A methionine, flanked by a histidine and an alanine in one of the target's helices, makes a handy landmark for this site. The target was a bacterial HIT family protein, and the starting point was a 66-residue minibinder with no confidently predicted pose.

Target: MNEPSIFTRIINGEISQHILYQDDQCFVILTHEPLTPGHCMVIPREEIDSLWDVSDDLYQHLTMIAKMMAHKMEEVYDYKRIGSIVEGFGVPHAHIHIFGLDKALNPTIVDHMAKEHPILSPEELQADADKLRIN

Starting binder: GETFEEVKERYRHDRIIIVRYEGLTYVLVAIRQPDGEYKVILYTWDENDNLVEKRPPIKRKSLFGY

In silico complex, binder last:
Amino acid sequence: MNEPSIFTRIINGEISQHILYQDDQCFVILTHEPLTPGHCMVIPREEIDSLWDVSDDLYQHLTMIAKMMAHKMEEVYDYKRIGSIVEGFGVPHAHIHIFGLDKALNPTIVDHMAKEHPILSPEELQADADKLRIN
Amino acid sequence: GETFEEVKERYRHDRIIIVRYEGLTYVLVAIRQPDGEYKVILYTWDENDNLVEKRPPIKRKSLFGY
């Protein structure tokens, strides 16, 4: 299938979501289903399924942007740690998760899975977007 | 209340996630529904196997959206 990924549809304006950063290689968006407040994803514009298959130059850029976002989260929030995951089972378009943690990842994920309203609207995400946007 | 072993046995054919952290035991049970969604229940016990919390069952389209 050659249909664009949901991430590509977001950066193209087809699906509404808060874009925190973009350049000609990548973009960063808030997820509508945050693990913790401010949870965002660093995403290459190139649709490659696996992060590990992107070019070395793109990989280096993506990881530098991920580090930038982690630092922004440290400035804006009071988390004990900033965590990161690369997984990719959900969307076949490489992405790096960046999120804050006040406890270990496993109990944080369990709490998330048990949330009654895990999916947030753009309006519900507005405050986090205003705090995290890179200008 | 219900014990950890009773919950494990009751839901032995469902997806279960067990997490132990800082003296607590969390068990998340995910029961696949006919419509393809999940009924999710979270149990939490303390170090002495006392049930600390049982969250009301909720319905989820997916368990983890990443």
């Amino acid at each position: 299938m050659n249909e664009p990924s949901i991430f590509t549809r977001i950066i193209n304006g087809e699906i509404s979501q808060h874009i925190l950063y973009q350049d000609d290689q990548c973009f960063v968006i808030l997820t509508h289903e945050p693990l913790t407040p401010g949870h965002c994803m660093v995403i290459p514009r190139e649709e490659i399924d696996s992060l590990w298959d992107v070019s070395d130059d793109l990989y280096q850029h993506l990881t530098m942007i991920a580090k930038m976002m982690a630092h922004k989260m440290e400035e804006v929030y009071d988390y004990k740690r900033i965590g990161s995951i690369v997984e990719g089972f959900g969307v076949p378009h490489a992405h790096i998760h960046i999120f804050g943690l006040d406890k270990a990842l496993n109990p944080t994920i369990v709490d998330h899975m048990a949330k009654e309203h895990p999916i947030l609207s753009p309006e519900e995400l507005q405050a986090d977007a205003d705090k995290l946007r890179i200008n | 209340g219900e014990t950890f072993e009773e919950v494990k046995e009751r839901y032995r054919h469902d997806r279960i996630i067990i997490v132990r952290y800082e003296g607590l035991t969390y068990v998340l049970v995910a029961i696949r529904q006919p419509d393809g969604e999940y009924k999710v229940i979270l149990y939490t016990w303390d170090e002495n196997d006392n049930l600390v919390e049982k969250r009301p069952p909720i319905k989820r389209k997916s368990l983890f959206g990443y």

All structures and outcomes here were computed, and none was tested at the bench. Mutations were always made in the binder, on the best design so far, which I call the reference.

## Design 1: L28F, R60E, L63H

These mutations fell in the second strand, the fifth strand and the C-terminal loop, none of which had reliable contacts yet. With them in place, the binder was predicted to underperform the reference. It still had no convincing pose, so contacts could not explain the drop.

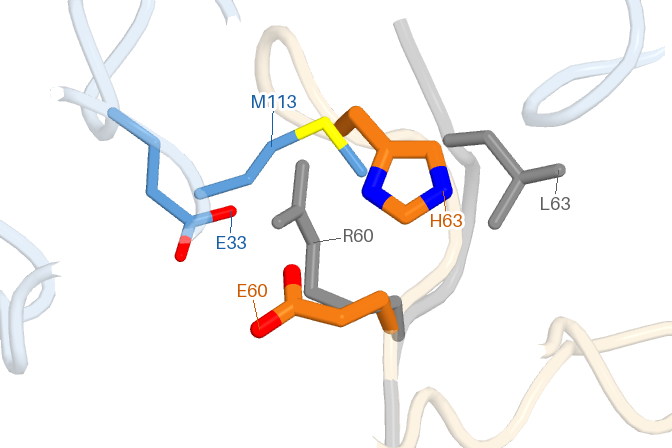
R60E and L63H near target E33 and M113, with the old binder overlaid on the new pose (old side chains gray, new ones orange, target residues blue). In every panel, a dashed line is a polar contact in that particular model; the description keeps to bonds found in a majority of the models.

## Design 2: I58V, F64L

I58 in the fifth strand and F64 in the terminal loop, both without known partners, were swapped for smaller hydrophobic residues. Predicted binding went up, and this became the reference. A pose emerged, with V58 against target A114, K115 and E116, and L64 against target M113. Less bulk may have let the binder settle against the helix, though either mutation could have been responsible.

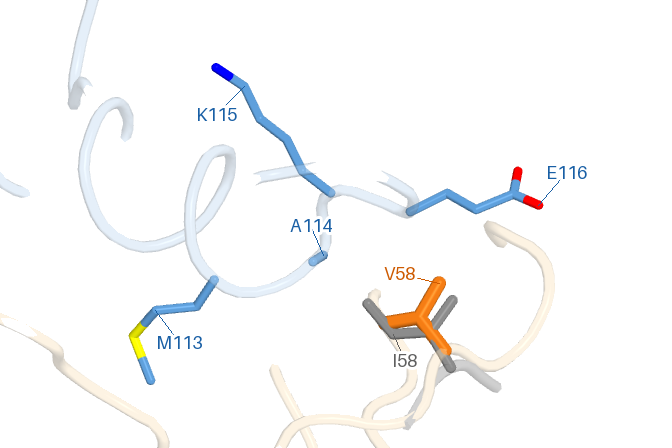
I58V beside target M113, A114, K115 and E116.

## Design 3: Y21F, R60K, L64A

Y21, in the first strand, had rested on target K103, A104 and P107, and L64 on target M113. R60 had formed a salt bridge with target E33, hydrogen-bonded to the backbone of H112 and M113, and lain against M113 and P118.

Binding came out far weaker than the reference in the prediction, with no dependable pose. Lysine keeps the charge but cannot reproduce arginine's spread of hydrogen bonds, and alanine gives up most of leucine's surface. Either loss, or that of the tyrosine hydroxyl, could have mattered.

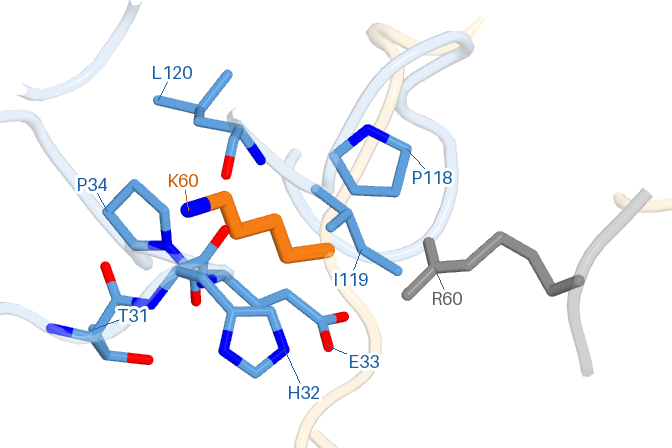
R60K, overlaid on the earlier pose, near target H32, E33, P34 and P118.

## Design 4: L63M, Y66R

In the terminal loop, L63 had leaned on target M113, and Y66 on target H39 and H97. Computed binding strength for the variant was lower than for the reference, and its placement became uncertain. A flexible, charged arginine may have been a poor substitute for a ring beside histidines, although L63M could also have contributed.

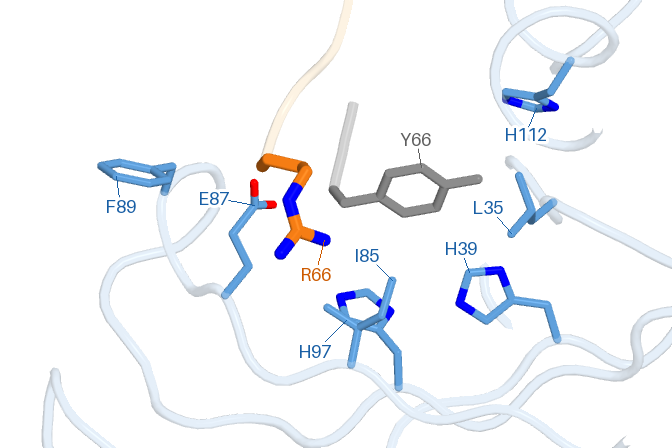
Y66R, overlaid on the earlier pose, among target H39, I85, E87, F89 and H97.

## Design 5: R15I, V19T, K59R

V19, in the first strand, had touched target N106 and P107, while R15 and K59 had no lasting contacts. Predicted binding improved greatly, and all three mutations were carried forward.

T19 now hydrogen-bonded to target N106, I15 stayed out of contact, and R59 only grazed target E116. Binder I17 and Y26 also gained target V110, and binder R55 reached target D111. Threonine adds a hydroxyl to a valine-like shape, which suits an asparagine neighbor, but its share of the gain was not isolated.

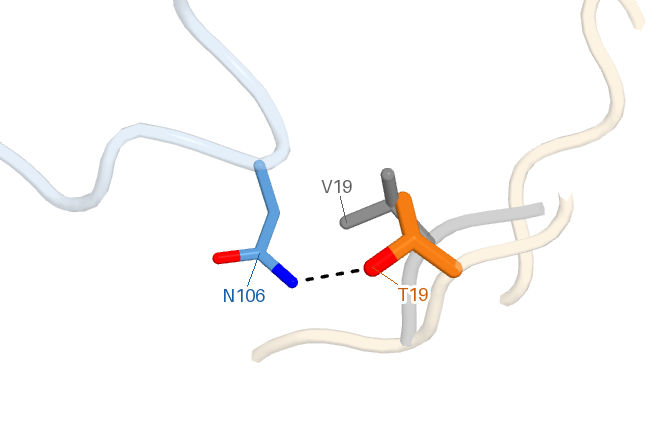
V19T beside target N106, with the old binder overlaid on the new pose.

## Design 6: Y21D, V58I

Y21 had covered target A104, N106 and P107, and V58 had sat on target A114, K115 and E116. The pair was predicted to impair binding.

D21 formed a salt bridge with target K103 but also lay near the like-charged D111. I58 merely brushed target M113 and K115, and binder T19 lost its hydrogen bond. The new ion pair apparently did not make up for the repulsion and looser packing.

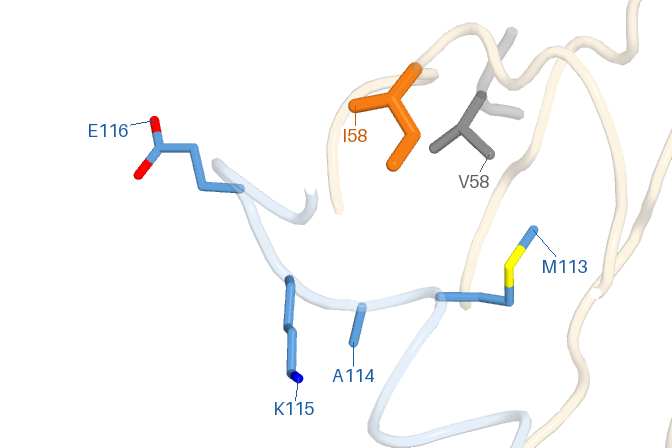
V58I beside target M113, A114, K115 and E116.

## Design 7: R55Y, R60L

R55, in a loop, had formed a salt bridge with target D111. R60 had paired with target E33 and bonded to the backbone of H112, M113 and K115. With both replaced, the modelled binder fell far short of the reference and had no reliable pose. Two salt bridges were removed at once, and leucine's side chain offers no hydrogen bonds, which probably explains it.

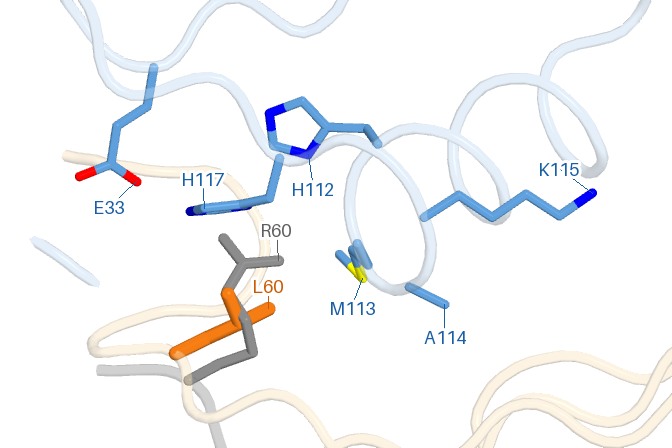
R60L near target E33, H112, M113 and K115.

## Design 8: E37S, Y38F

Neither of these third-strand residues had kept steady contact with the target. Predicted binding rose, making this the new reference.

S37 remained out of contact and F38 just reached target F89. Elsewhere, binder R32 gained a hydrogen bond to the backbone of F89, L63 met its ring, and L64 reached target I85, while Y66 lost a backbone bond to target H95. The benefit may have been indirect, through better seating around F89.

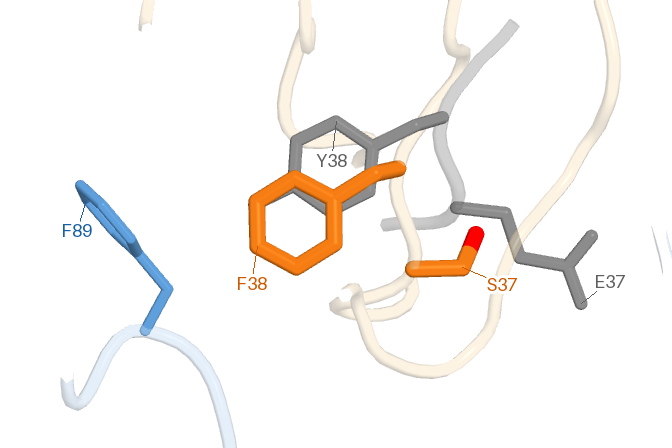
Y38F and E37S with target F89.

## Design 9: F4A, H13N, S62G

F4 in the binder's helix and H13 in a loop had no persistent target contacts, and loop residue S62 had skimmed target E33. Modelled binding came out much weaker than for the reference.

None of the new residues held on to the target. Binder T19 lost N106, and Y21 traded A104 for K80 and T108. Removing a large helix residue or loosening the loop may have disturbed the binder's shape.

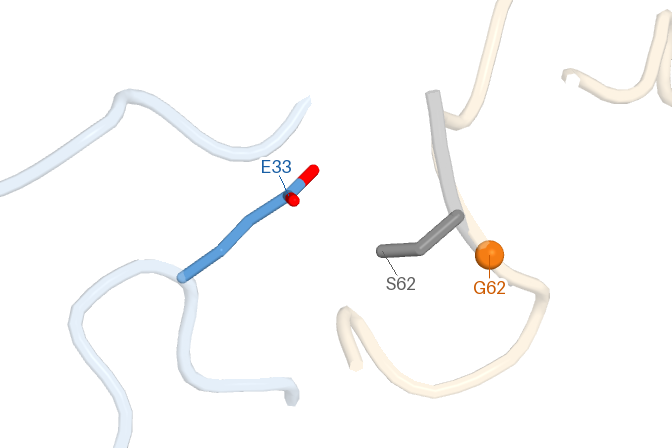
S62G near target E33.

## Design 10: K39L, S62G

S62G, at the light contact with target E33, was now paired with a mutation of third-strand K39, which had no steady partner. Predicted binding strength was far lower than for the reference.

Neither new residue engaged the target, so contacts explained little. With S62G shared by two large drops, I suspect glycine made the loop following R60 too flexible, but it was never tested alone.

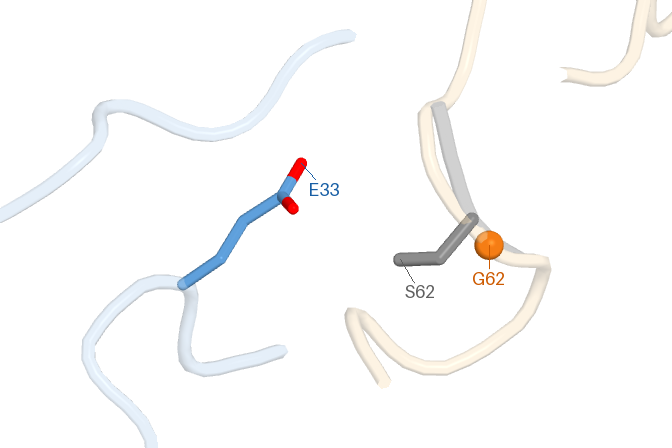
S62G and target E33.

## Design 11: E6Q, I16L

Helix residue E6 had no regular target contact, and first-strand I16 had lightly touched target F89 and M113. Computed binding deteriorated. L16 actually packed more fully on both residues, and Q6 made no steady contact, so the contacts did not account for it. Isoleucine's stronger preference for strands may have mattered.

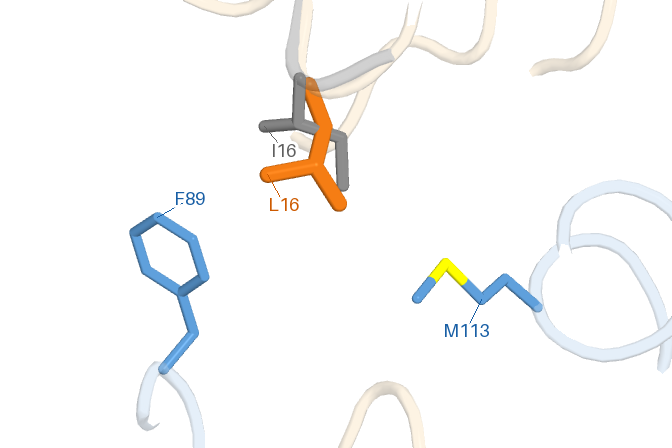
I16L beside target F89 and M113.

## Design 12: I17E, R60Y

I17 had lain on target V110 and M113, and R60 had linked target E33 with the backbone at the helix end. These mutations were predicted to impair binding severely, and no trustworthy pose remained. Glutamate would put a charge against a hydrophobic patch, while tyrosine cannot form R60's salt bridge. Either could have been enough.

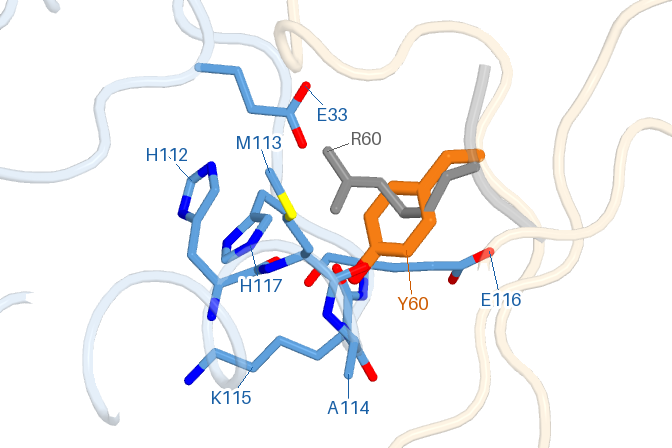
R60Y, overlaid on the earlier pose, near target E33, H112, M113 and K115.

## Design 13: L28N, R32F, F38K

In the second strand, L28 had pressed on target V110 and M113, and R32 had bonded to the backbone of target F89, a residue that F38 grazed. The mutated binder was predicted to lag far behind the reference, with no clear docking position. Likely costs were a polar amide on the hydrophobic patch and the loss of R32's hydrogen bond.

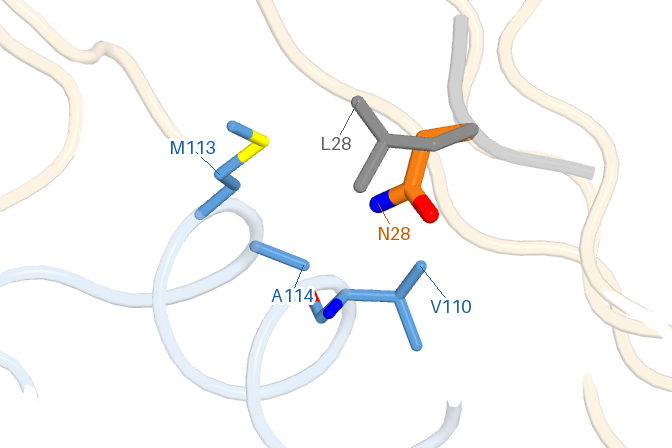
L28N, overlaid on the earlier pose, near target V110, M113 and A114.

## Design 14: Y26L, L64I

Y26, in the second strand, had covered target P107 and V110. L64 had nestled among target I85, E87, H97, I109 and M113. Predicted binding went down sharply.

L26 only skimmed P107, I64 kept just M113, and binder R32 lost its bond to F89. Both replacements were hydrophobic, which suggests that shape mattered: leucine lacks the ring's broad face, and isoleucine branches closer to the backbone.

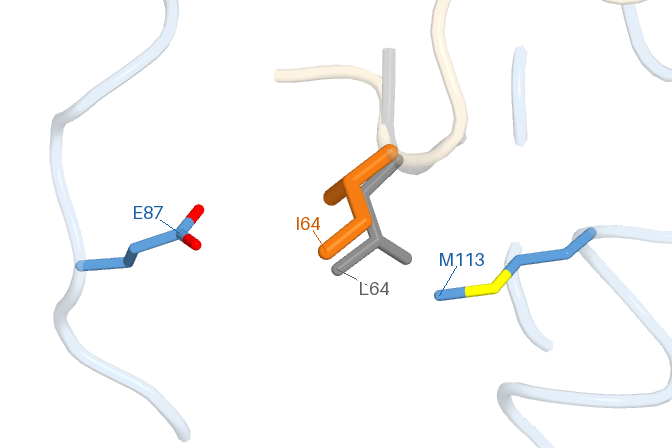
L64I near target E87 and M113, with the old binder overlaid on the new pose.

## Design 15: Y26F, R60A

This design removed the hydroxyl from Y26, which lay on target P107 and V110, and cut back R60, the partner of target E33 and the helix backbone. Computed binding came out far weaker than for the reference.

The pose shifted. F26 moved onto target A104, N106 and P107, A60 touched only M113, and binder I17 left V110 and M113. Losing the arginine's polar anchor plausibly let the binder slide.

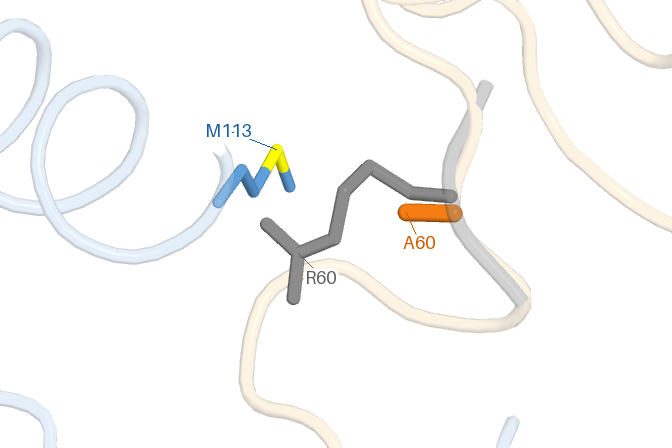
R60A beside target M113, with the old binder overlaid on the new pose.

## Design 16: R32M, R60L

Both arginines had hydrogen-bonded to target backbone, R32 at F89 and R60 at H112, M113 and K115, alongside its salt bridge to E33. Predicted binding strength was far below the reference, and the pose could no longer be pinned down. Neither hydrophobic side chain can donate those bonds, a likely reason for the loss.

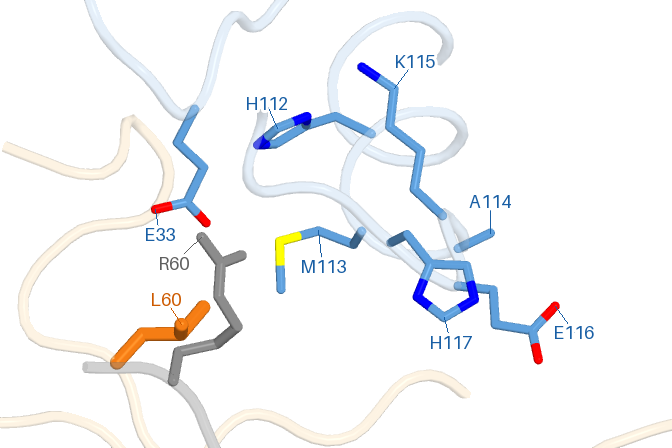
R60L near target E33 and the stretch from H112 to H117.

## Design 17: Y26F, L64E

Y26F, over target P107 and V110, was combined with an acid in place of L64, which had filled the pocket around target I85, E87, I109 and M113. Modelled binding deteriorated badly.

The binder shifted, F26 retained only V110, and E64 made no lasting contact. A largely hydrophobic pocket that already contains E87 would be expected to reject glutamate, though Y26F may have added to the damage.

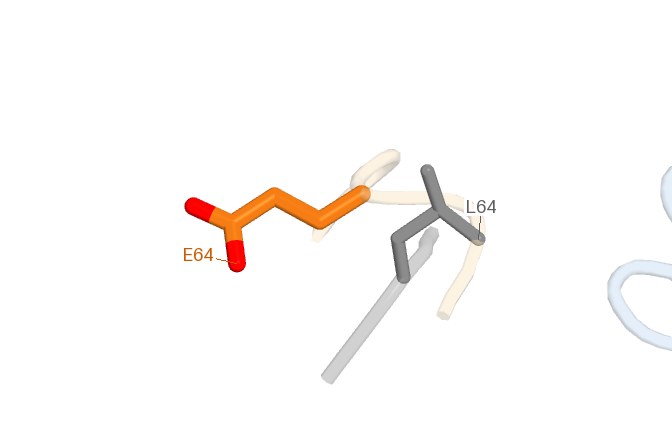
L64E, with the old binder overlaid on the new pose and no target residue close enough to draw.

## What this target wants

Design 8 was the best overall, with a confidently modelled interface and far stronger predicted binding than the start. It carried R15I, V19T, E37S, Y38F, I58V, K59R and F64L.

Final binder: GETFEEVKERYRHDIIIITRYEGLTYVLVAIRQPDGSFKVILYTWDENDNLVEKRPPVRRKSLLGY

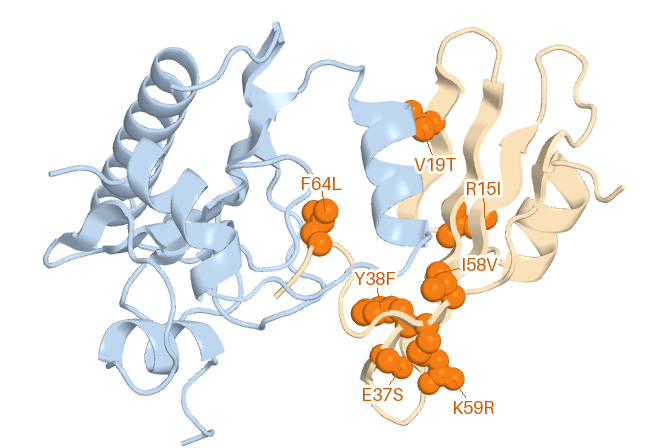
The final complex, with the target pale blue, the binder pale orange and the side chains changed from the start as orange spheres.

The predictions favored a hydrophobic face against target V110, M113 and A114, supplied by binder I17, L28, V40, L42, V58 and L63. They favored leucine at 64 for the pocket beside M113, and tyrosines at 21 and 26 over target P107. In the final model, binder Y66 also packed against target I6, F7, I10, T31, H32 and M41, and hydrogen-bonded to Q17 and the backbone of V91.

Around that core, the models preferred specific polar partners: binder T19 for target N106, R55 for D111, R32 for the backbone of F89, and especially R60 for E33 and the backbone at the helix end. Every design that replaced R60 lost ground, even with lysine.

The predictions argued against charged or polar residues on the hydrophobic face, an acid near target D111 or E87, a smaller or differently branched residue at 64, and glycine at 62. Since mutations always came in groups, each of these preferences remains an inference.